The site on this ArsR family transcriptional regulator from Candidatus Micrarchaeota posed a mixed chemical problem. A binder had to cover nonpolar isoleucine and proline side chains while satisfying a strand's exposed backbone and the charged groups close by.

Target sequence: MGRQANNQGEHKWRHLRVLVKPQNQAIIHLLSDGKPRMPVEICRELKEFPKATLYIAMRELVMKKILIPKIIVEKGKKRKTLTDILGYTLDPDVSELIKLLNEADKLAENISMR

Starting nanobody sequence: EVQLVESGGGLVQAGGSLRLSCAASGFTDSSYIGTWYRQAPGKEREWVAAISSRGNAMYADSVKGRFTISRDNSKNTVYLQMNSLKPEDTAVYYCNVSVRYRGGIYRSYWGQGTQVTVSS

The two are predicted to dock like this:
């Protein structure tokens, strides 16, 4: 059985904190069309955020398994090493999470309007 | 060696239905992401739908409500049920399977494509 202090810190919706950061939400929205994008493409499309901020966000979203890093291989073009990982997509499991979060937010709004 | 065999394409009248299949072989782990793309003549390849190993699905806006992606893990097969087909859906449909490689990184494999033609 885990220690109380550790479990409380780890149980206070810690896995959802990543989704409240504006840069993370922007990346998720951008990738919602399913099109794989390279990090440089994400930075080009989200110019309202500093590049350093976006790279940190992409790494965090990959660590939380919200983004899936993919090796992109196209006909007539070969990328054979792990260091050539160039594209991200959303994990389809994120769609279920977003649906549940939207419903929870709607309920919270209803409570506050009582 | 990972191999994908697509089937189920054909000619159908507008309003009709088709079911595409993508049978995958050459790997022993069913933890893969299935994806359908399509490419019409003279256009860029576009994403259609994706399904996780847990069965959760995402869809392009243009096909939501008309297409359903599904999978049968016992057959390592991904399906795309296409209903209410429109001439705009005419394209070569490609299956893509993303398999875990290492360190949380995936490798993608492509099928050869199957033609879908929707006549008015």
């Amino acid at each position: 059985m885990g220690r109380q202090a550790n479990n409380q810190g780890e149980h206070k919706w810690r896995h959802l904190r990543v989704l409240v950061k504006p840069q993370n939400q922007a990346i998720i929205h951008l990738l919602s069309d399913g099109k794989p994008r390279m990090p440089v493409e994400i930075c080009r499309e989200l110019k309202e955020f500093p590049k350093a901020t976006l790279y940190i966000a992409m790494r965090e979203l990959v660590m939380k398994k919200i983004l899936i890093p993919k090796i992109i291989v196209e006909k007539g073009k070969k990328r054979k090493t792990l260091t050539d990982i160039l594209g991200y997509t959303l994990d389809p499991d994120v769609s279920e999470l977003i649906k549940l979060l939207n419903e929870a937010d709607k309920l919270a709004e209803n409570i506050s309007m009582r | 060696e990972v191999q994908l065999v697509e089937s189920g394409g054909g000619l159908v009248q507008a309003g009709g239905s088709l079911r595409l299949s993508c049978a995958a072989s050459g790997f022993t782990d069913s933890s893969y992401i299935g994806t359908w793309y399509r490419q019409a003549p003279g256009k860029e390849r576009e994403w259609v739908a994706a399904i996780s190993s847990r069965g959760n699905a995402m869809y392009a806006d243009s096909v939501k409500g008309r297409f359903t992606i599904s999978r049968d893990n016992s057959k390592n097969t991904v399906y795309l049920q296409m209903n209410s087909l429109k001439p705009e859906d005419t394209a070569v449909y490609y299956c893509n399977v993303s398999v875990r490689y290492r360190g949380g990184i995936y490798r993608s494999y492509w099928g050869q494509g199957t033609q879908v033609t929707v006549s008015s």

All structures and binding outcomes here were computed, not measured. Numbering runs sequentially along each chain, without an antibody scheme, and mutated positions always belong to the binder. At the start, the binder's CDR2 loop met target P92, D93 and S95, while CDR3 ran along the target strand from I68 to I71.

Trial 1 changed S to Y at position 52 and I to V at position 105. S52 had touched target P92 and hydrogen-bonded to target D93, and I105 had rested on target P69 and I71. Binding was expected to be far weaker than the starting design's, which remained the running best. No reliable pose emerged. Tyrosine may have been too bulky beside target P92, though the mutations were not separated.

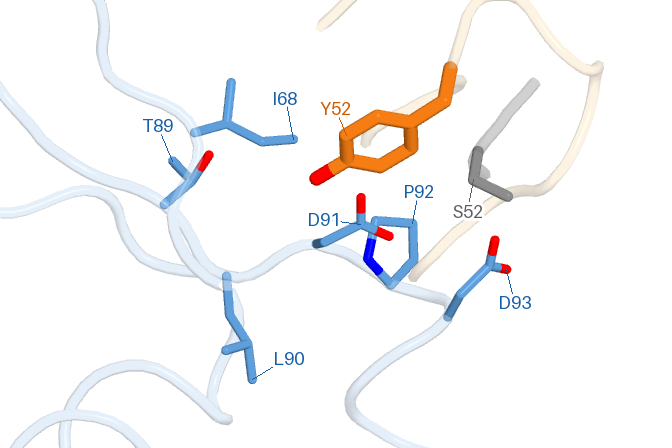
S to Y at position 52 near target P92 and D93, with the old side chain gray, the new one orange and target residues blue. The close-ups each come from a single predicted structure, whose polar contacts are dashed; the discussion ignores those that don't recur across predictions.

Trial 2 changed D to S at position 29 and G to P at position 104. D29 had made no lasting contact, and G104 had grazed target P69. Binding was predicted to increase, and both mutations were carried forward. P104 lay against target V62 and P69, and binder R54 gained packing against target D93. Proline plausibly added nonpolar surface and stiffened CDR3, although S29 could have contributed.

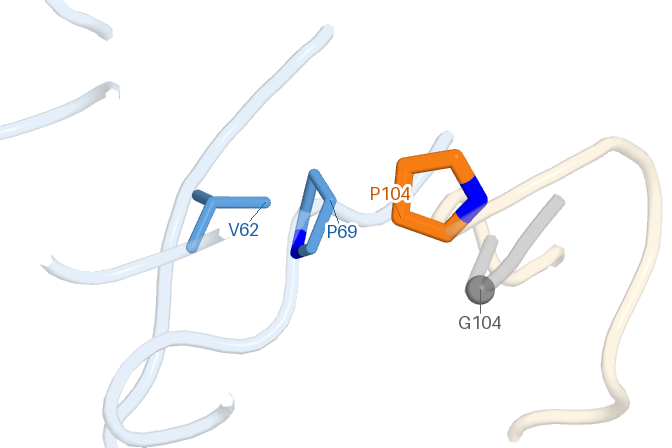
G to P at position 104, with target V62 and P69.

Trial 3 changed S to G at position 52 and N to A at position 56. Both old residues had hydrogen-bonded to target D93. Our model estimated that the pair greatly diminished binding, so it was dropped. The binder could not be placed with confidence. Removing both polar side chains at once may have left target D93 short of partners.

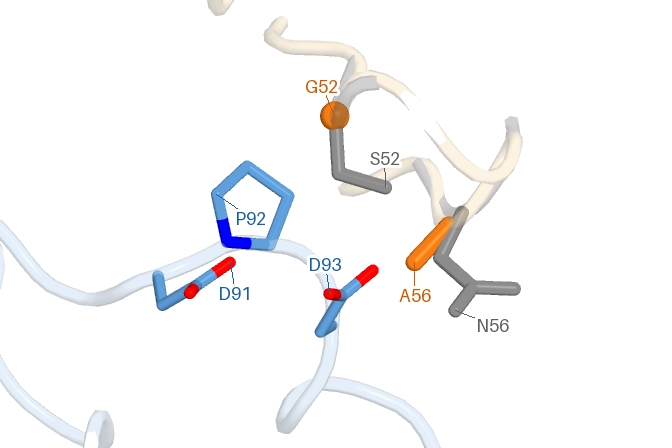
S to G at position 52 and N to A at position 56, overlaid on the earlier pose near target D91, P92 and D93.

Trial 4 changed P to I at position 104 and R to K at position 107. P104 had contacted target V62 and P69, while R107 had touched target I71 and formed a salt bridge with target D84. The interface was predicted to bind far worse, and the running best stood. No dependable pose was available to explain this, but lost rigidity or lysine's shorter reach could have mattered.

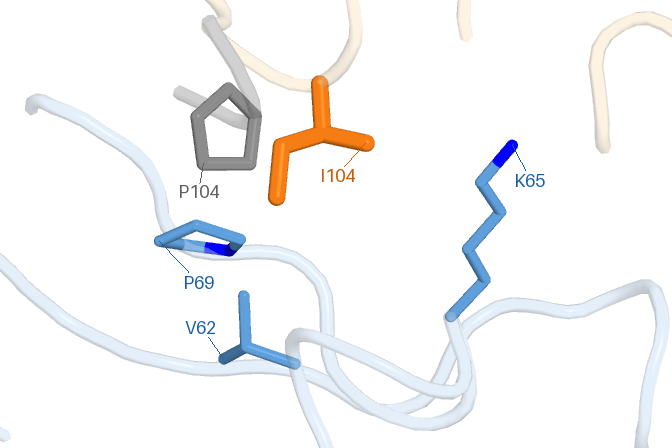
P to I at position 104, overlaid on the earlier pose near target V62, K65 and P69.

Trial 5 changed N to D at position 56 and Y to F at position 106. N56 had hydrogen-bonded to target D93. Y106 had covered target I68 and paired its backbone with target P69 and I71. Expected binding was far weaker than the running best's. The pose was unresolved, but placing a carboxylate beside target D93 seemed a likely source of repulsion.

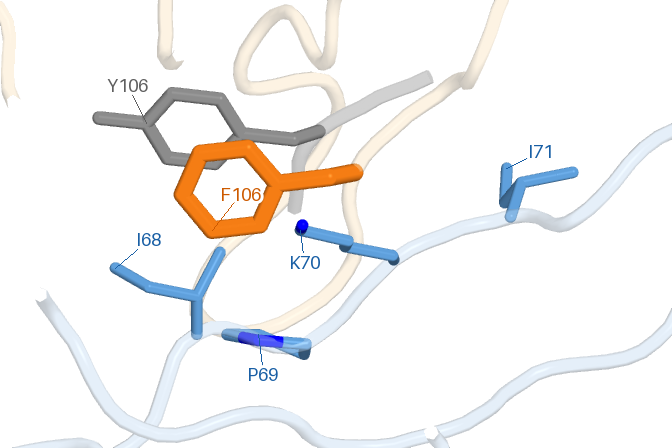
Y to F at position 106, overlaid on the earlier pose beside target I68 through I71.

Trial 6 changed A to S at position 57 and I to R at position 105. A57 had made a backbone hydrogen bond to target S95, and I105 had lain on target P69 and I71. Binding was expected to decrease relative to the running best. The binder shifted, leaving S57 just brushing target P92 and R105 without a steady partner. New contacts formed elsewhere, but binder R54 lost its salt bridge to target D93. Arginine probably suited the nonpolar patch poorly.

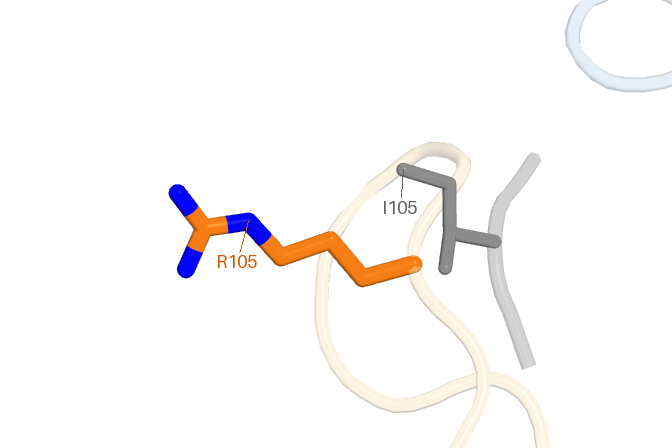
I to R at position 105, with the old binder overlaid on the new pose and no target residue near enough to draw.

Trial 7 changed I to L at position 33 and S to A at position 108. I33 had touched target I68 and P92, and S108 had paired its backbone with target I71. Our model estimated little change in binding, and neither mutation was kept. L33 retained only target I68, while A108 preserved the backbone bond and reached target I72. That gain may have offset packing lost at binder positions 33, 104 and 107.

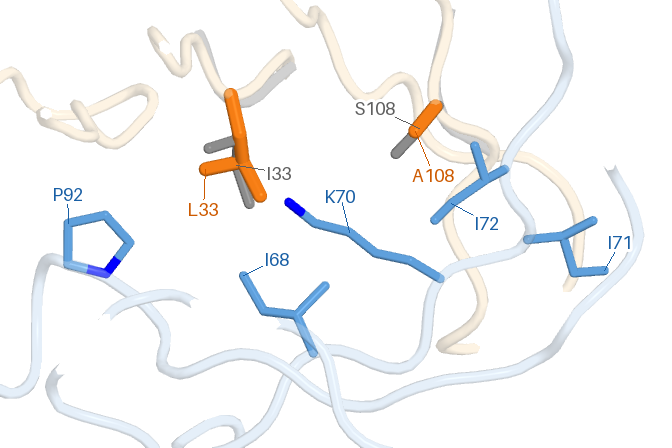
I to L at position 33 and S to A at position 108, with target I68, I71, I72 and P92.

Trial 8 changed N to S at position 56 and Y to A at position 106. The old side chains had engaged target D93 and I68, respectively. The modelled interface bound far worse than the running best's. S56 still hydrogen-bonded to target D93, but A106 lost target I68 and the backbone bond to target I71. Binder A57 also lost its bond to target S95. Position 106 perhaps needed more bulk to seat the strand.

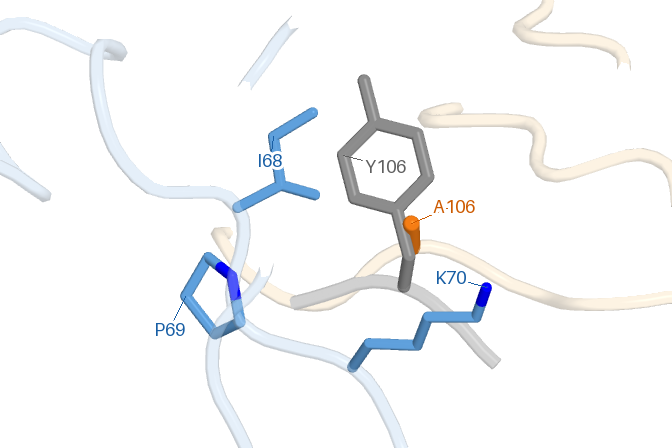
Y to A at position 106, with target I68, P69 and K70.

Trial 9 changed I to T at position 51 and S to I at position 98. I51 had skimmed target P92, and S98 had hydrogen-bonded to target K70. We expected far weaker binding than the running best's from the calculation, which gave no trustworthy pose. Isoleucine could not replace the hydroxyl offered to the lysine, and threonine may have loosened the support under CDR2.

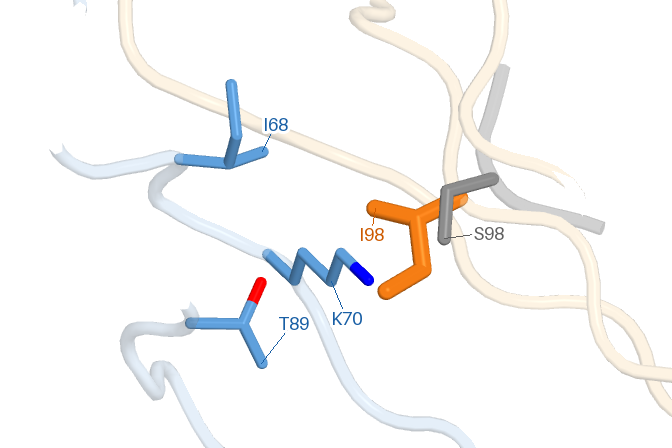
S to I at position 98, overlaid on the earlier pose near target I68, K70 and T89.

Trial 10 changed N to V at position 56 and P to Q at position 104. N56 had bonded to target D93, and P104 had sat against target V62 and P69. Binding was predicted to fall sharply relative to the running best. No clear pose was found. Each mutation plausibly mismatched its surroundings, putting a nonpolar group by a carboxylate and an amide on a nonpolar patch.

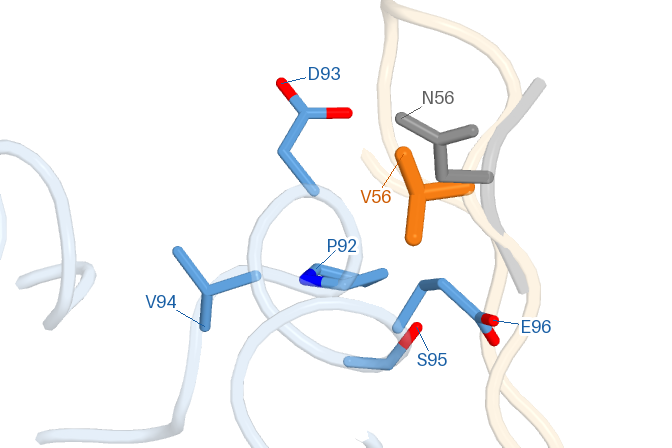
N to V at position 56, overlaid on the earlier pose beside target P92 through E96.

Trial 11 changed S to A at position 53 and V to L at position 99. Neither old residue had touched the target consistently. Our model estimated about the same binding, and the running best was retained. The new residues also lacked steady contacts, which probably explained the tolerance.

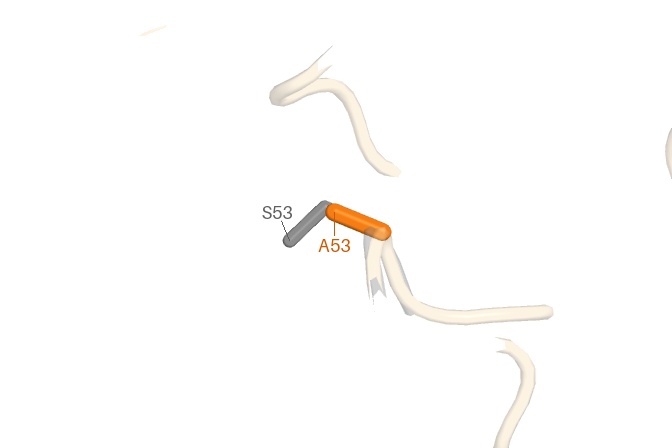
S to A at position 53, with no target residue near enough to draw.

Trial 12 changed S to D at position 31 and S to G at position 52. S31 had lacked a steady partner, while S52 had touched target P92 and bonded to target D93. The interface was predicted to bind better, and this variant became the running best. D31 lightly touched target K65, and G52 skimmed target D91 through D93. Binder S53 and R54 gained backbone hydrogen bonds to target D93, and binder A50 met target P92. Glycine may have let the loop wrap around the carboxylate. Unlike in trial 3, N56 was still present, though D31 could also have helped.

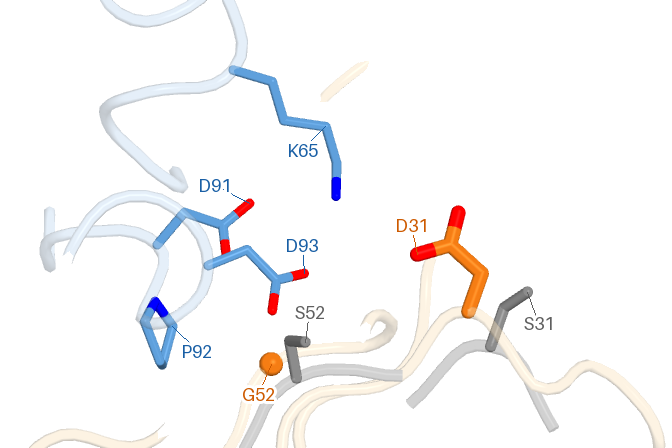
S to D at position 31 and S to G at position 52, with target K65, D91, P92 and D93.

Trial 13 changed D to Y at position 31 and I to D at position 51. The old residues had only grazed target K65 and P92, respectively. Binding was expected to be far weaker than the running best's. Y31 had no steady contact, D51 still grazed target P92, and binder R100 came near the like-charged target K65. That repulsion, or a charge in the normally inward-facing position 51, may have been responsible.

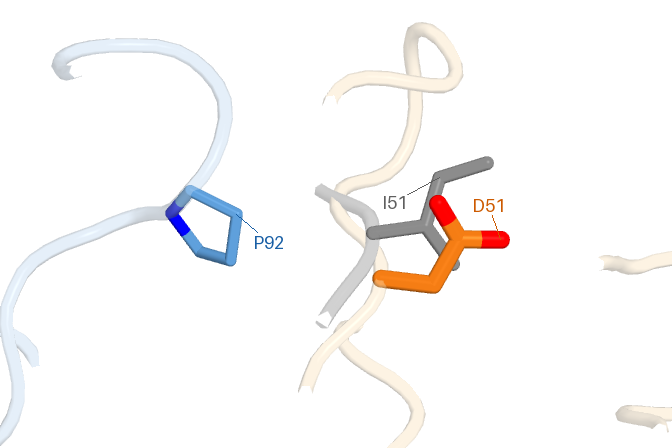
I to D at position 51, with target P92.

Trial 14 changed G to Y at position 52 and G to H at position 55. G52 had skimmed target D91 through D93, and G55 had made a backbone hydrogen bond to target D93. Predicted binding decreased steeply from the running best, with no credible pose. Large rings probably did not fit this tight turn, consistent with trial 1.

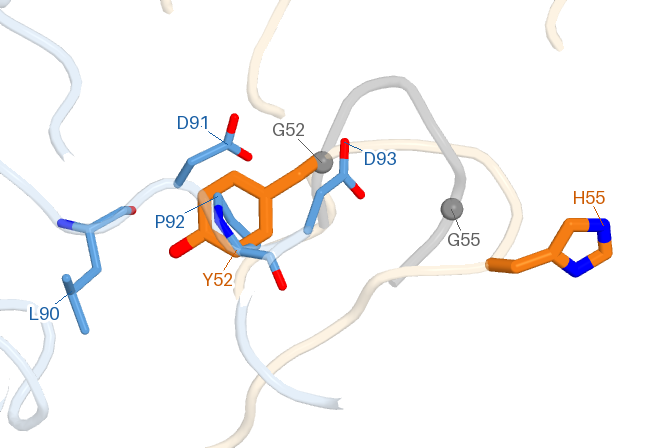
G to Y at position 52 and G to H at position 55, overlaid on the earlier pose beside target L90 through D93.

Trial 15 changed G to D at position 55 and A to L at position 57. The old residues had made backbone hydrogen bonds to target D93 and S95, respectively. Our model estimated that the pair diminished binding, and it was dropped. L57 kept its bond, whereas D55 retained only a glancing contact with target D93. Charge repulsion or the loss of glycine's flexibility seemed the likelier cause.

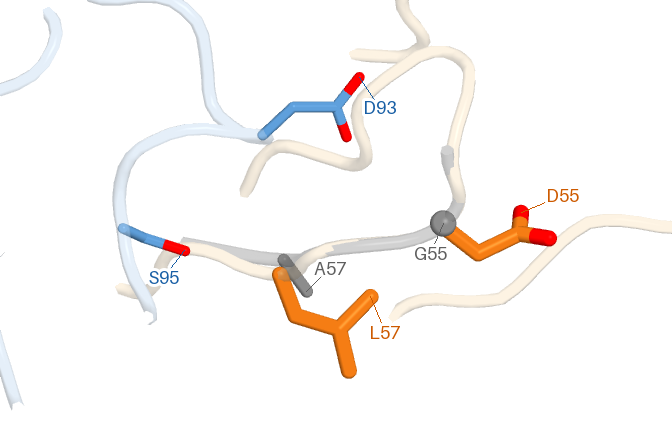
G to D at position 55 and A to L at position 57, with target D93 and S95.

Trial 16 changed Y to L at position 106 and S to D at position 108. Besides pairing with the strand, Y106 had covered target I68 and hydrogen-bonded to target K65. S108 had paired with target I71 and touched target I72. The modelled interface bound better, and both mutations were carried forward. L106 kept the strand pairing and contacted target I68 and K70. D108 traded the serine's contacts for a salt bridge to target K70, and binder R107 gained one to target E74. These charge pairs may have outweighed packing lost elsewhere, including that of binder I33 against target I68.

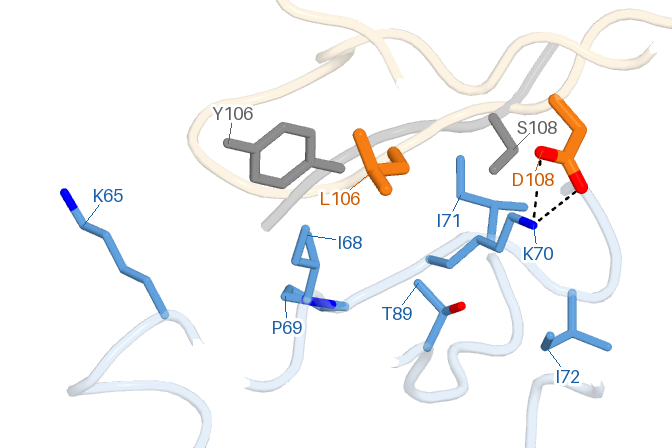
Y to L at position 106 and S to D at position 108, with target K65 and I68 through I72.

Trial 17 changed R to L at position 54 and Y to D at position 101. R54 had lain against target D93 and made a backbone bond to it, and Y101 had covered target I71. Expected binding was far weaker than the running best's. L54 kept those contacts, but D101 lost target I71, as did the backbone of binder L106. Uncovering that isoleucine may have loosened the strand, and removing a positive charge near target D93 could have added to the cost.

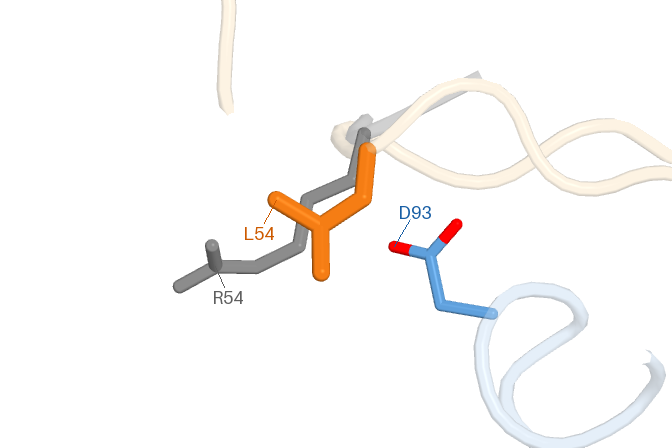
R to L at position 54, with target D93.

The overall best was the design from trial 16, which had a confidently modelled interface and was predicted to bind far better than the start. It carried the new binder residues S29, D31, G52, P104, L106 and D108.

Final sequence: EVQLVESGGGLVQAGGSLRLSCAASGFTSSDYIGTWYRQAPGKEREWVAAIGSRGNAMYADSVKGRFTISRDNSKNTVYLQMNSLKPEDTAVYYCNVSVRYRGPILRDYWGQGTQVTVSS

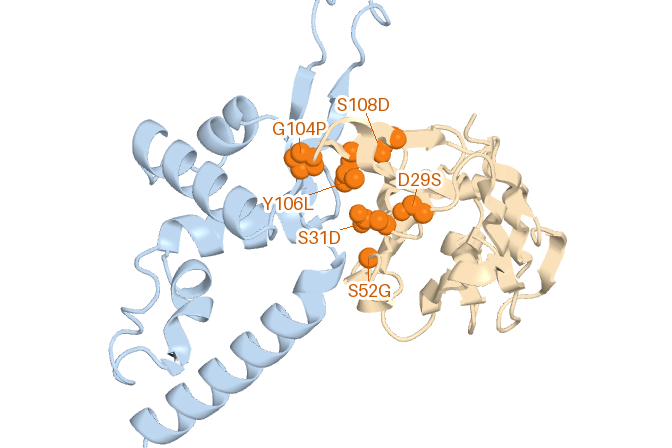
The final complex, with the target pale blue, the binder pale orange and side chains that differ from the start as orange spheres.

Because mutations came in pairs, preferences at single positions remained inferences. The predictions favored a compact CDR2 turn offering hydrogen bonds to target D93, with glycine at binder positions 52 and 55 and asparagine at 56. Nonpolar binder I33, A50 and M58 covered target P92, while binder W47 rested on target D33 and G34. Along the target strand, they favored backbone pairing supported by binder Y101, P104, I105 and L106, with binder S98 and D108 meeting target K70 and binder R107 meeting target E74. They argued against bulk at binder position 52, acids at 51, 55, 56 or 101, a charge at 105, a very small side chain at 106, and giving up proline at 104.